The binder covered a mixed face of its target: a run of strands carrying both acidic and basic side chains, greasy patches between them, and an acidic helix with a basic loop at one edge. The target was a DUF4429 domain-containing protein from Ignavibacteriota, possibly only one domain of it. The binder was an antibody Fv. Every structure and outcome on this page was computed; none of these binders was made or tested, so all binding effects are predictions. Residues were numbered sequentially along each chain. The template was the best design so far, beginning with the starting design.

Target sequence: MLYSIPFSFPETYGGLAETDGIARFDGEHLTLEFQVRDSVFGVVKSEVKEITLPVEEIATVHYKRGRFSGRLSIRSHKIVQEIPVQKGGEFILSFKRRHRDEGEEFASILQLRVSEAKLRRLEGE

Starting design: VH: EVQLVESGGGLVQPGRSLTLSCGASGFTFSSYRMHWVRQAPGKGLEWVSGIDRSGRFAGYADSVKGRFIISRDNAKNSLYLHMRSLTAEDTALYYCAKNNEGRRILHTGLSYWGQGTLVTVSS VL: QSVLTQPPSVSAAPGQKVAISCSGSTSKIESNDVSWYQQFPGTAPKLLLYDDNKRPSGIPDRFSGSKSGTSATLGITGLQTGDEAVYFCSTYLYFAFVLLFGGGTKLTVL

Backbone model:
């Protein structure tokens, strides 16, 4: 299985620049691929960054469906240094309104695999 | 200037295998998603497969899933399509195509296309 | 076979305008960006519009795109005989990792 969805990191750069990203999940690894561009002309301001998190490094997953966006909150066991906005190891993937349903499905699949990984860990002590 | 040159097409019997190649130049190959699109004689366009910049993530049309494998070698600026279990329905001109804008990862248009390489599957 | 539906053909006289429709579903059209391609006989397709309505460099502004609900439209004004070609719509389904093409619309300029 392979799922992908466009995202941004919310509340970065005071509105003068945005992140453009693609989140991918293959059932075992969450991969975030993203870059920064300015908000006015869309000029790319950074190289593309890539972060891979195995489900075992994810502590919690929570999805909030809003009126204008979907927000996927992820807490990792360790701080992921390349992610520009984090609070206590928690970061948010924001999905545009048109992707809210796909965001809910993405979040559901991720949550399922994270829960299965927790169960495997508990069984192995 | 951007160039995409497909090769490896030809006449093959049903059930056989064939590998197509696409050589790329005039742009930073490793910065772009790449695609294979085919067109049967007198028919429309059919997307076959696409691959991300790194080569780790690939998508396939239902008609080829399990039989075709897309790959890339960023050091050689080359895109490949490994085709197995070919049938007459795979007869088409196969295009190599490059995603629209350079380093912008969300653009989905195919801005450059090669000339295509013809694959004919016939007894 | 295609999940994006286009009329097989349209025609109009030089100087007139046409609209070519591309119909799908919310998950295919409304939720994803639409691209359009022009193809002349014996040549590779050429990107005409991307991101619903944006023109690459070199595409004249008489080519335009719009999207409403589950339908996208390519508009061509000031038709020229050189516009006679097949026009394809396309969407990229991020979630499914799939690129779709419509069946194509043959434009005849009479």
């Amino acid at each position: 299985m392979l799922y992908s969805i466009p995202f941004s990191f919310p509340e970065t750069y005071g509105g003068l620049a945005e992140t453009d990203g693609i989140a991918r999940f293959d059932g075992e690894h969450l991969t975030l691929e993203f870059q920064v561009r300015d908000s006015v002309f869309g000029v790319v301001k950074s190289e593309v960054k890539e972060i891979t998190l195995p489900v075992e490094e994810i502590a919690t997953v929570h999805y909030k469906r809003g009126r204008f966006s979907g927000r996927l909150s992820i807490r990792s066991h360790k701080i992921v240094q390349e992610i520009p906005v984090q609070k206590g190891g928690e970061f948010i993937l924001s999905f545009k309104r048109r992707h809210r349903d796909e965001g809910e499905e993405f979040a559901s699949i991720l949550q399922l695999r994270v829960s299965e990984a927790k169960l495997r860990r508990l069984e192995g002590e | 200037e951007v160039q995409l040159v497909e090769s490896g097409g030809g006449l093959v019997q049903p059930g056989r295998s064939l590998t197509l190649s696409c050589g790329a130049s005039g742009f930073t190959f490793s910065s772009y998603r790449m695609h294979w699109v085919r067109q049967a004689p007198g028919k429309g366009l059919e997307w076959v497969s696409g691959i991300d910049r790194s080569g780790r993530f690939a998508g396939y049309a239902d008609s080829v899933k399990g039989r075709f494998i897309i790959s890339r070698d960023n050091a050689k600026n080359s895109l490949y399509l490994h085709m197995r279990s070919l049938t007459a329905e795979d007869t088409a001109l196969y295009y190599c195509a490059k995603n629209n804008e350079g380093r912008r990862i969300l653009h989905t248009g195919l801005s450059y296309w090669g000339q295509g390489t013809l694959v004919t599957v016939s007894s | 076979q295609s999940v994006l539906t286009q009329p097989p053909s349209v025609s109009a006289a030089p100087g007139q305008k046409v609209a070519i429709s591309c119909s799908g579903s919310t998950s295919k059209i409304e939720s994803n960006d639409v691209s359009w391609y022009q193809q002349f006989p014996g040549t590779a397709p050429k990107l005409l519009l991307y991101d619903d309505n944006k023109r690459p460099s070199g595409i004249p502004d008489r080519f335009s795109g719009s999207k409403s609900g589950t339908s996208a439209t390519l508009g061509i004004t000031g038709l020229q005989t050189g516009d006679e070609a097949v026009y394809f719509c396309s969407t990229y389904l991020y979630f499914a990792f799939v690129l779709l093409f419509g069946g194509g619309t043959k434009l005849t300029v009479l």

Round 1 combined heavy His107Phe + light Ser31Arg + light Phe97Met. In simulations of the complex, this variant was predicted to bind more favorably than the template, so it became the new one. In loop L1, Ser31 had sat loosely near target Arg98 and His99; Arg31 formed a salt bridge with target Asp101. In L3, Met97 kept Phe97's contact with target Leu2 and added Ser4. Heavy residue 107, in H3, had no steady target contact before or after. The new charge pair may have helped, but the three substitutions were not separated.

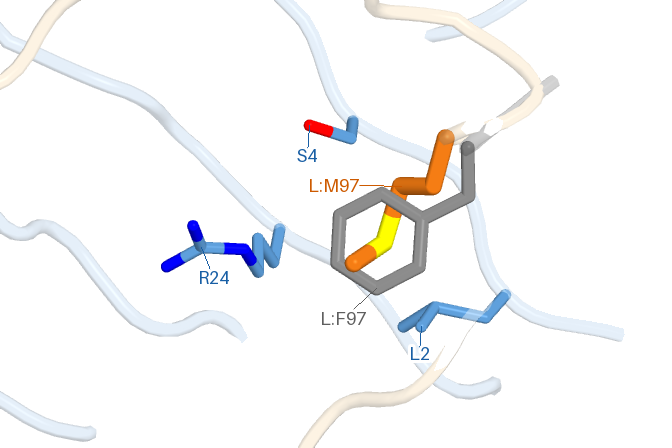
Light Phe97Met near target Leu2, Ser4 and Arg24, with the old side chain gray, the new one orange and the target blue. Here and below, any dashes link polar atoms that lie close in one sampled model; a bond that most other predictions lack is treated as absent in the text.

Round 2 combined heavy Asp52Glu + heavy Asn99Asp + light Arg31Ser. Predicted change in binding: none to speak of, and the template stayed. In H2, Asp52 had lain near target Glu50, a like charge; Glu52 instead paired with target Arg24, though it sat close to acidic Glu33. Ser31 lost the bridge to Asp101, and heavy Arg53 lost its contact with target Val48. Residue 99, in H3, touched nothing steadily in either form. One salt bridge gained and one lost may roughly have cancelled.

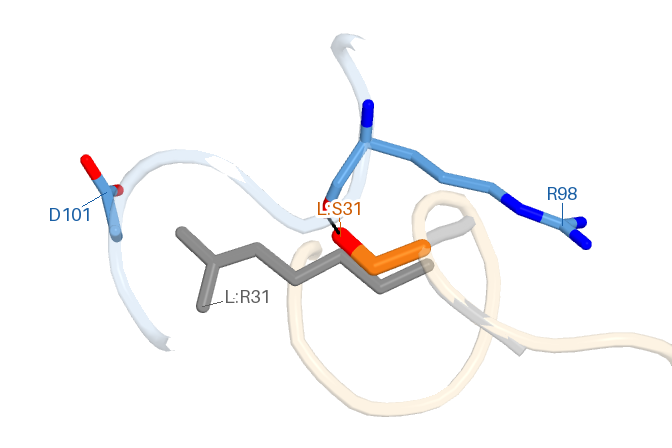
Light Arg31Ser, with target Arg98 and Asp101.

Round 3 combined heavy Arg103Gly + heavy Ile105Pro + light Met97Glu. The effect on predicted binding was favorable, and all three were carried forward. In H3, Gly103 kept the backbone hydrogen bond to target Gln35 that Arg103 had made. Ile105 had lain against a broad patch from Gly21 to Val48, with its own backbone bond to Gln35; Pro105 touched only Asp20 and Glu33. Neighboring heavy Arg104 gained a salt bridge with Asp20. In L3, Glu97 left Leu2, stayed on Ser4 and paired with target Arg24. An acid facing that arginine probably helped, although the H3 changes came with it.

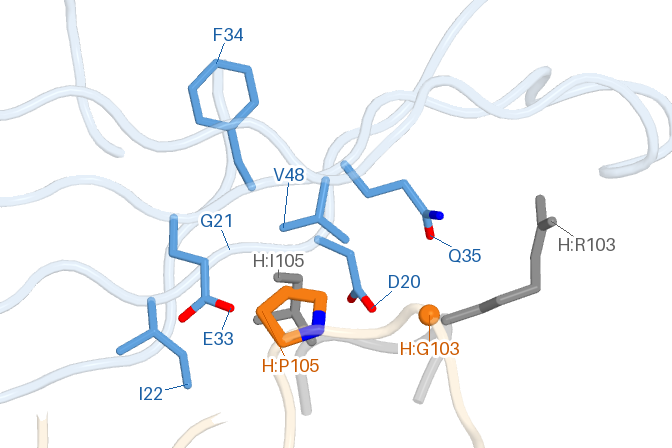
Heavy Arg103Gly and Ile105Pro, with target residues including Asp20, Ile22, Glu33, Gln35 and Val48.

Round 4 combined light Asn32Tyr + light Phe95Tyr + light Glu97Arg. With these introduced, binding was predicted to weaken greatly, and the template stayed. Residue 32, in L1, remained only loosely near target Arg98. In L3, Tyr95 kept the backbone pairing with target Ser4 and gained a hydrogen bond to Glu105, but lost contact with Phe106. Arg97 bonded to the backbone of Leu2 and gave up the salt bridge with Arg24. Putting a base where an acid had answered Arg24 is a likely part of the loss.

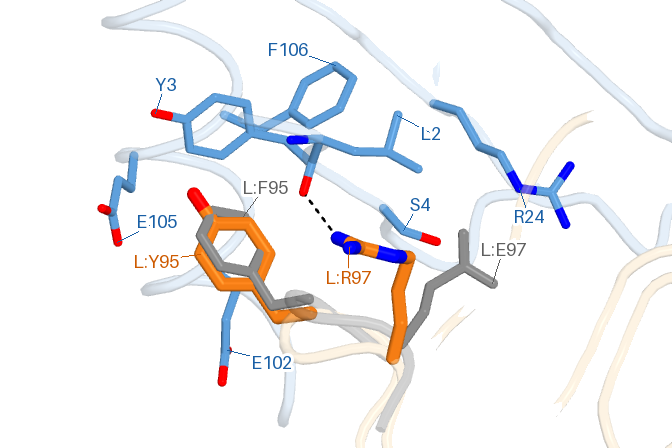
Light Phe95Tyr and Glu97Arg, with target residues including Leu2, Arg24, Glu102, Glu105 and Phe106.

Round 5 combined heavy Arg53Gly + light Phe95Pro + light Glu97Lys. Set against the template, the variant came out much worse in predicted binding and was dropped. In the template, Arg53 in H2 bridged target Glu33 and lay against Val48, Phe95 rested on Tyr3, Glu102, Glu105 and Phe106, and Glu97 paired with Arg24. The prediction did not settle on a pose for the variant, so its new contacts can't be read. Lysine could not have replaced Glu97's attraction to Arg24, which is one plausible contributor.

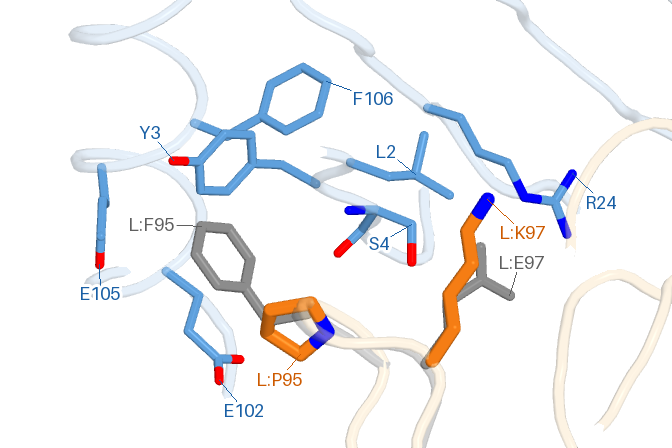
Light Phe95Pro and Glu97Lys, the variant laid onto the earlier design's pose, with target residues including Tyr3, Arg24, Glu102 and Phe106.

Round 6 combined heavy Arg33Ile + heavy Gly103Tyr + light Asp33Gln. Scoring suggested poorer predicted binding, and the template stayed. In H1, Arg33 had sat near target Arg24, a like charge, while Ile33 made no steady contact. Tyr103 preserved the backbone bond to Gln35. In L1, Asp33 had bridged target Arg98; Gln33 only hovered near it. Glutamine carries no charge, so the lost salt bridge is a reasonable suspect, though not an isolated one.

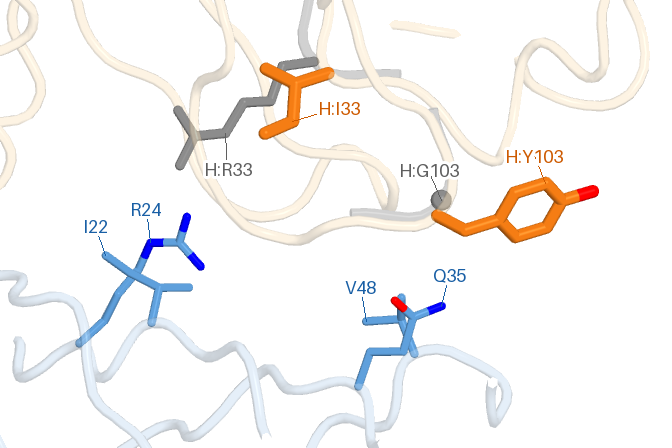
Heavy Arg33Ile and Gly103Tyr, with target Ile22, Arg24, Gln35 and Val48.

Round 7 combined heavy Arg53Gly + heavy Arg104Lys + heavy Leu106Glu. In simulations of the complex, this variant was predicted to bind far less favorably than the template, which stayed. Gly53 made no steady contact, so the bridge to Glu33 was gone. In H3, Lys104 lost Arg104's bridge to Asp20 and only grazed Gln35 and Val48. Leu106 had covered Asp20 and Ile22; Glu106 was left beside Asp20. Heavy Pro105 picked up Gly21. Setting an acid next to an acid, in place of a greasy side chain, probably hurt.

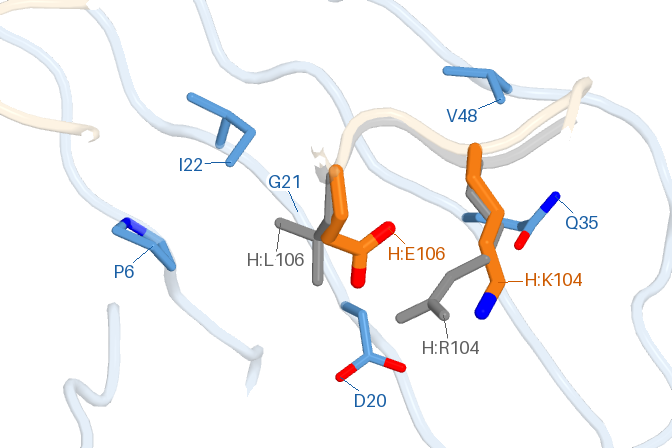
Heavy Arg104Lys and Leu106Glu, with target residues including Pro6, Asp20, Ile22, Gln35 and Val48.

Round 8 combined heavy Phe57Tyr + light Tyr94Met + light Phe95Glu. Predicted change in binding: a large decrease, and the template stayed. In H2, Tyr57 still touched target Leu2 and Arg24 and now hydrogen-bonded to Thr31. In L3, Met94 kept Pro6 but lost Ile22 and the backbone bond to Ser4. Glu95 lost most of Phe95's contacts and faced Glu102 and Glu105, while light Arg31 gained a bridge to Glu102. Repulsion between Glu95 and the acidic helix likely contributed.

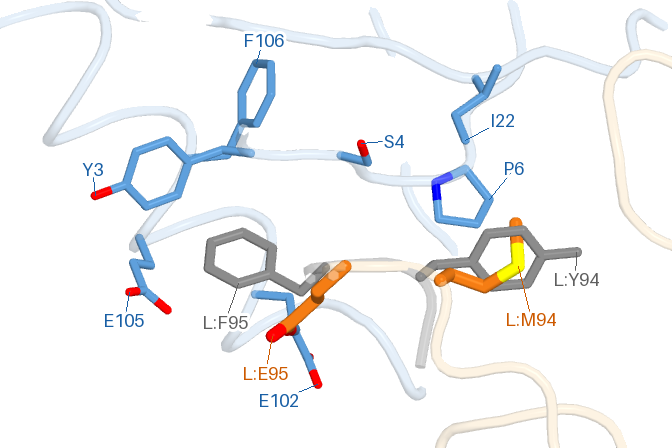
Light Tyr94Met and Phe95Glu, with target residues including Ser4, Pro6, Ile22, Glu102 and Glu105.

Round 9 combined heavy Pro105Ile + light Arg31Ser + light Phe95Tyr. The effect on predicted binding was detrimental, and the template stayed. Ile105 recovered its broad contact, from Asp20 to Val48, and its backbone bond to Gln35, but heavy Arg104 lost the bridge to Asp20. Ser31 lost the bridge to Asp101, keeping only a backbone bond, now to Arg98. Tyr95 bonded to Glu105 but lost Phe106 and the backbone pairing with Ser4. The lost charge pairs may have outweighed the extra greasy contact.

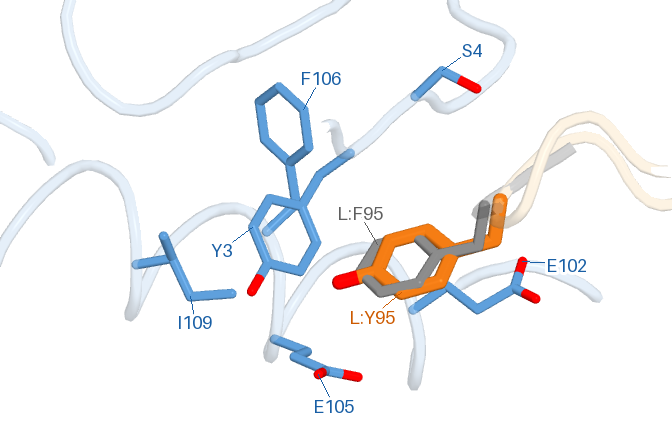
Light Phe95Tyr, with target residues including Tyr3, Ser4, Glu102, Glu105 and Phe106.

Round 10 combined heavy Arg53Tyr + heavy Gly103Leu + heavy Pro105Ser. With these introduced, binding was predicted to weaken greatly, and the template stayed. Tyr53 exchanged the bridge to Glu33 for a hydrogen bond to Glu50. Leu103 spread over Asp20, Gly21, Glu33, Phe34, Gln35 and Val48 but lost the backbone bond to Gln35. Ser105 touched Arg24 and bonded to Glu33. Heavy Arg104 reached Glu50, while heavy Arg56 lost its bridge there. With so many contacts gained, the contacts alone don't explain the size of the drop.

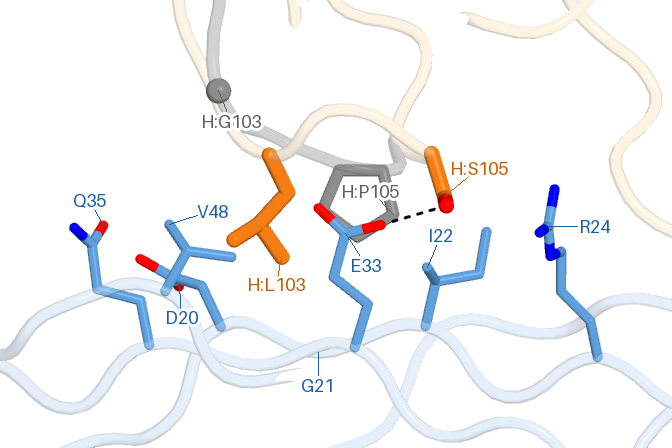
Heavy Gly103Leu and Pro105Ser, the old binder laid onto the new pose, with target residues including Asp20, Arg24, Glu33 and Gln35.

Round 11 combined heavy Leu106Ile + light Tyr94Lys + light Glu97Ser. Set against the template, the variant came out much worse in predicted binding and was dropped. Leu106 had covered Asp20 and Ile22, Tyr94 had rested on Pro6 and Ile22, and Glu97 had paired with Arg24. No reliable pose emerged for the variant, so the replacements' contacts are unknown. Serine has no charge to offer Arg24, which may account for some of the loss.

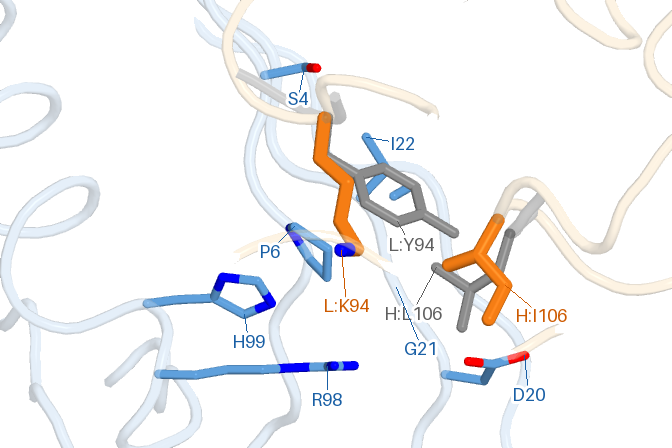
Heavy Leu106Ile and light Tyr94Lys, with target residues including Ser4, Pro6, Asp20 and Ile22.

Round 12 combined heavy Arg33Lys + heavy Asp52Tyr + heavy Pro105Glu. Scoring suggested much poorer predicted binding, and the template stayed. Arg33 had sat near Arg24, Asp52 near Glu33 and Glu50, and Pro105 against Asp20 and Glu33. Again the variant's pose was too uncertain to read. A glutamate at 105 would probably be unwelcome beside those two acids; the contacts give no clear account of the other two changes.

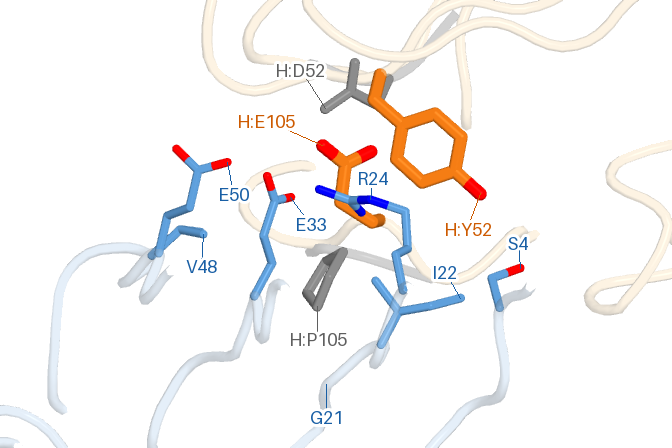
Heavy Asp52Tyr and Pro105Glu, with target residues including Ile22, Arg24, Glu33 and Glu50.

Round 13 combined heavy Arg56Lys + light Lys28Ile + light Ala96Lys. In simulations of the complex, this variant was predicted to bind more favorably than the template and replaced it. In H2, Lys56 kept the salt bridge with target Glu50. In L1, residue 28 had no steady contact in either form. In L3, Ala96 had touched nothing steadily, whereas Lys96 lay against target Tyr3. That added contact may have helped, but the gain belongs to the trio.

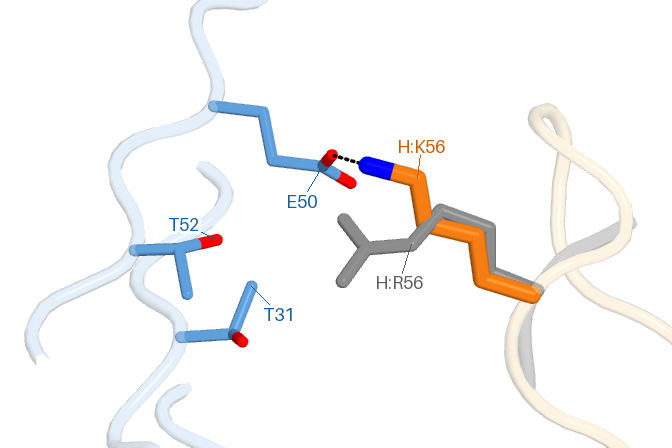
Heavy Arg56Lys, with target Thr31, Glu50 and Thr52.

Round 14 combined heavy Phe57Gln + light Tyr94Arg + light Phe95Gln. Predicted change in binding: a large decrease, and the template stayed. Gln57 lost Leu2, Arg24 and Thr31. Arg94 kept Pro6 and Ile22 and added a bridge to Glu102, but Gln95 was only loosely placed near Leu2, Ser4 and Glu102. Heavy Lys56 also lost its bridge to Glu50. Swapping two aromatic side chains for polar ones likely cost more than the new bridge returned.

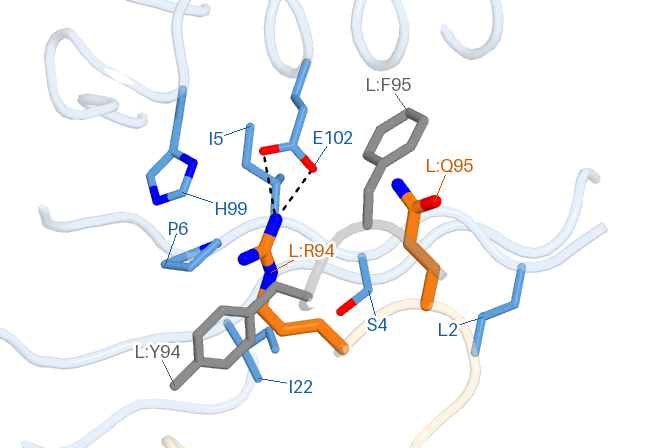
Light Tyr94Arg and Phe95Gln, with target residues including Leu2, Ser4, Pro6, Ile22 and Glu102.

The best design was therefore the round 13 template, predicted to bind far better than the starting design. It carried heavy Arg56Lys, Arg103Gly, Ile105Pro and His107Phe, and light Lys28Ile, Ser31Arg, Ala96Lys and Phe97Glu.

Final design: VH: EVQLVESGGGLVQPGRSLTLSCGASGFTFSSYRMHWVRQAPGKGLEWVSGIDRSGKFAGYADSVKGRFIISRDNAKNSLYLHMRSLTAEDTALYYCAKNNEGGRPLFTGLSYWGQGTLVTVSS VL: QSVLTQPPSVSAAPGQKVAISCSGSTSIIERNDVSWYQQFPGTAPKLLLYDDNKRPSGIPDRFSGSKSGTSATLGITGLQTGDEAVYFCSTYLYFKEVLLFGGGTKLTVL

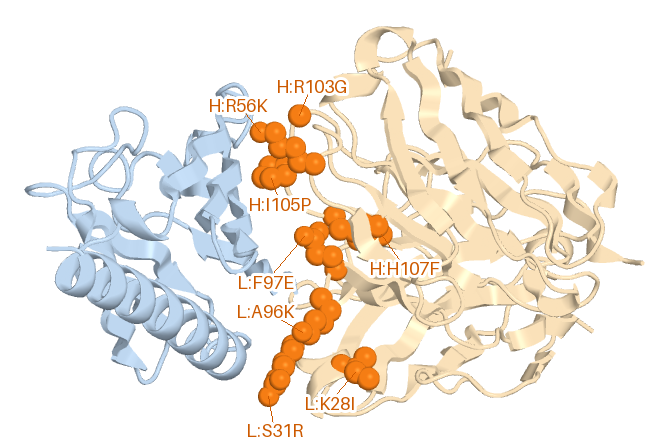
The whole final complex, target pale blue and binder pale orange, with the side chains that differ from the start as orange spheres.

The predictions favored a binder that matched this target charge for charge around a greasy, aromatic core. Every round was a trio, so these lessons are tendencies. Light Phe95 was the steadiest anchor: Tyr, Pro, Glu and Gln there all belonged to losing rounds. Light Tyr94 and heavy Phe57 likewise favored staying aromatic, although Tyr57 kept most of its contacts, and heavy Leu106 favored staying leucine. Light 97 favored an acid facing target Arg24; Arg, Lys and Ser all sat in losing rounds. Heavy 53 favored arginine for Glu33, heavy 104 arginine for Asp20, and heavy 56 a base for Glu50, with lysine serving. Light Asp33 suited Arg98. Light Arg31 reached Asp101, but its value was less certain, since reverting it in round 2 cost nothing overall. Heavy 105 favored proline over Ile, Ser or Glu, for reasons the contacts leave unclear, and glycine sufficed at heavy 103, where the backbone did the bonding. The things to avoid were acids beside Asp20 or the Glu102–Glu105 helix, bases in place of light Glu97, and trades of a buried-type aromatic for a polar side chain, even one that brings a new salt bridge.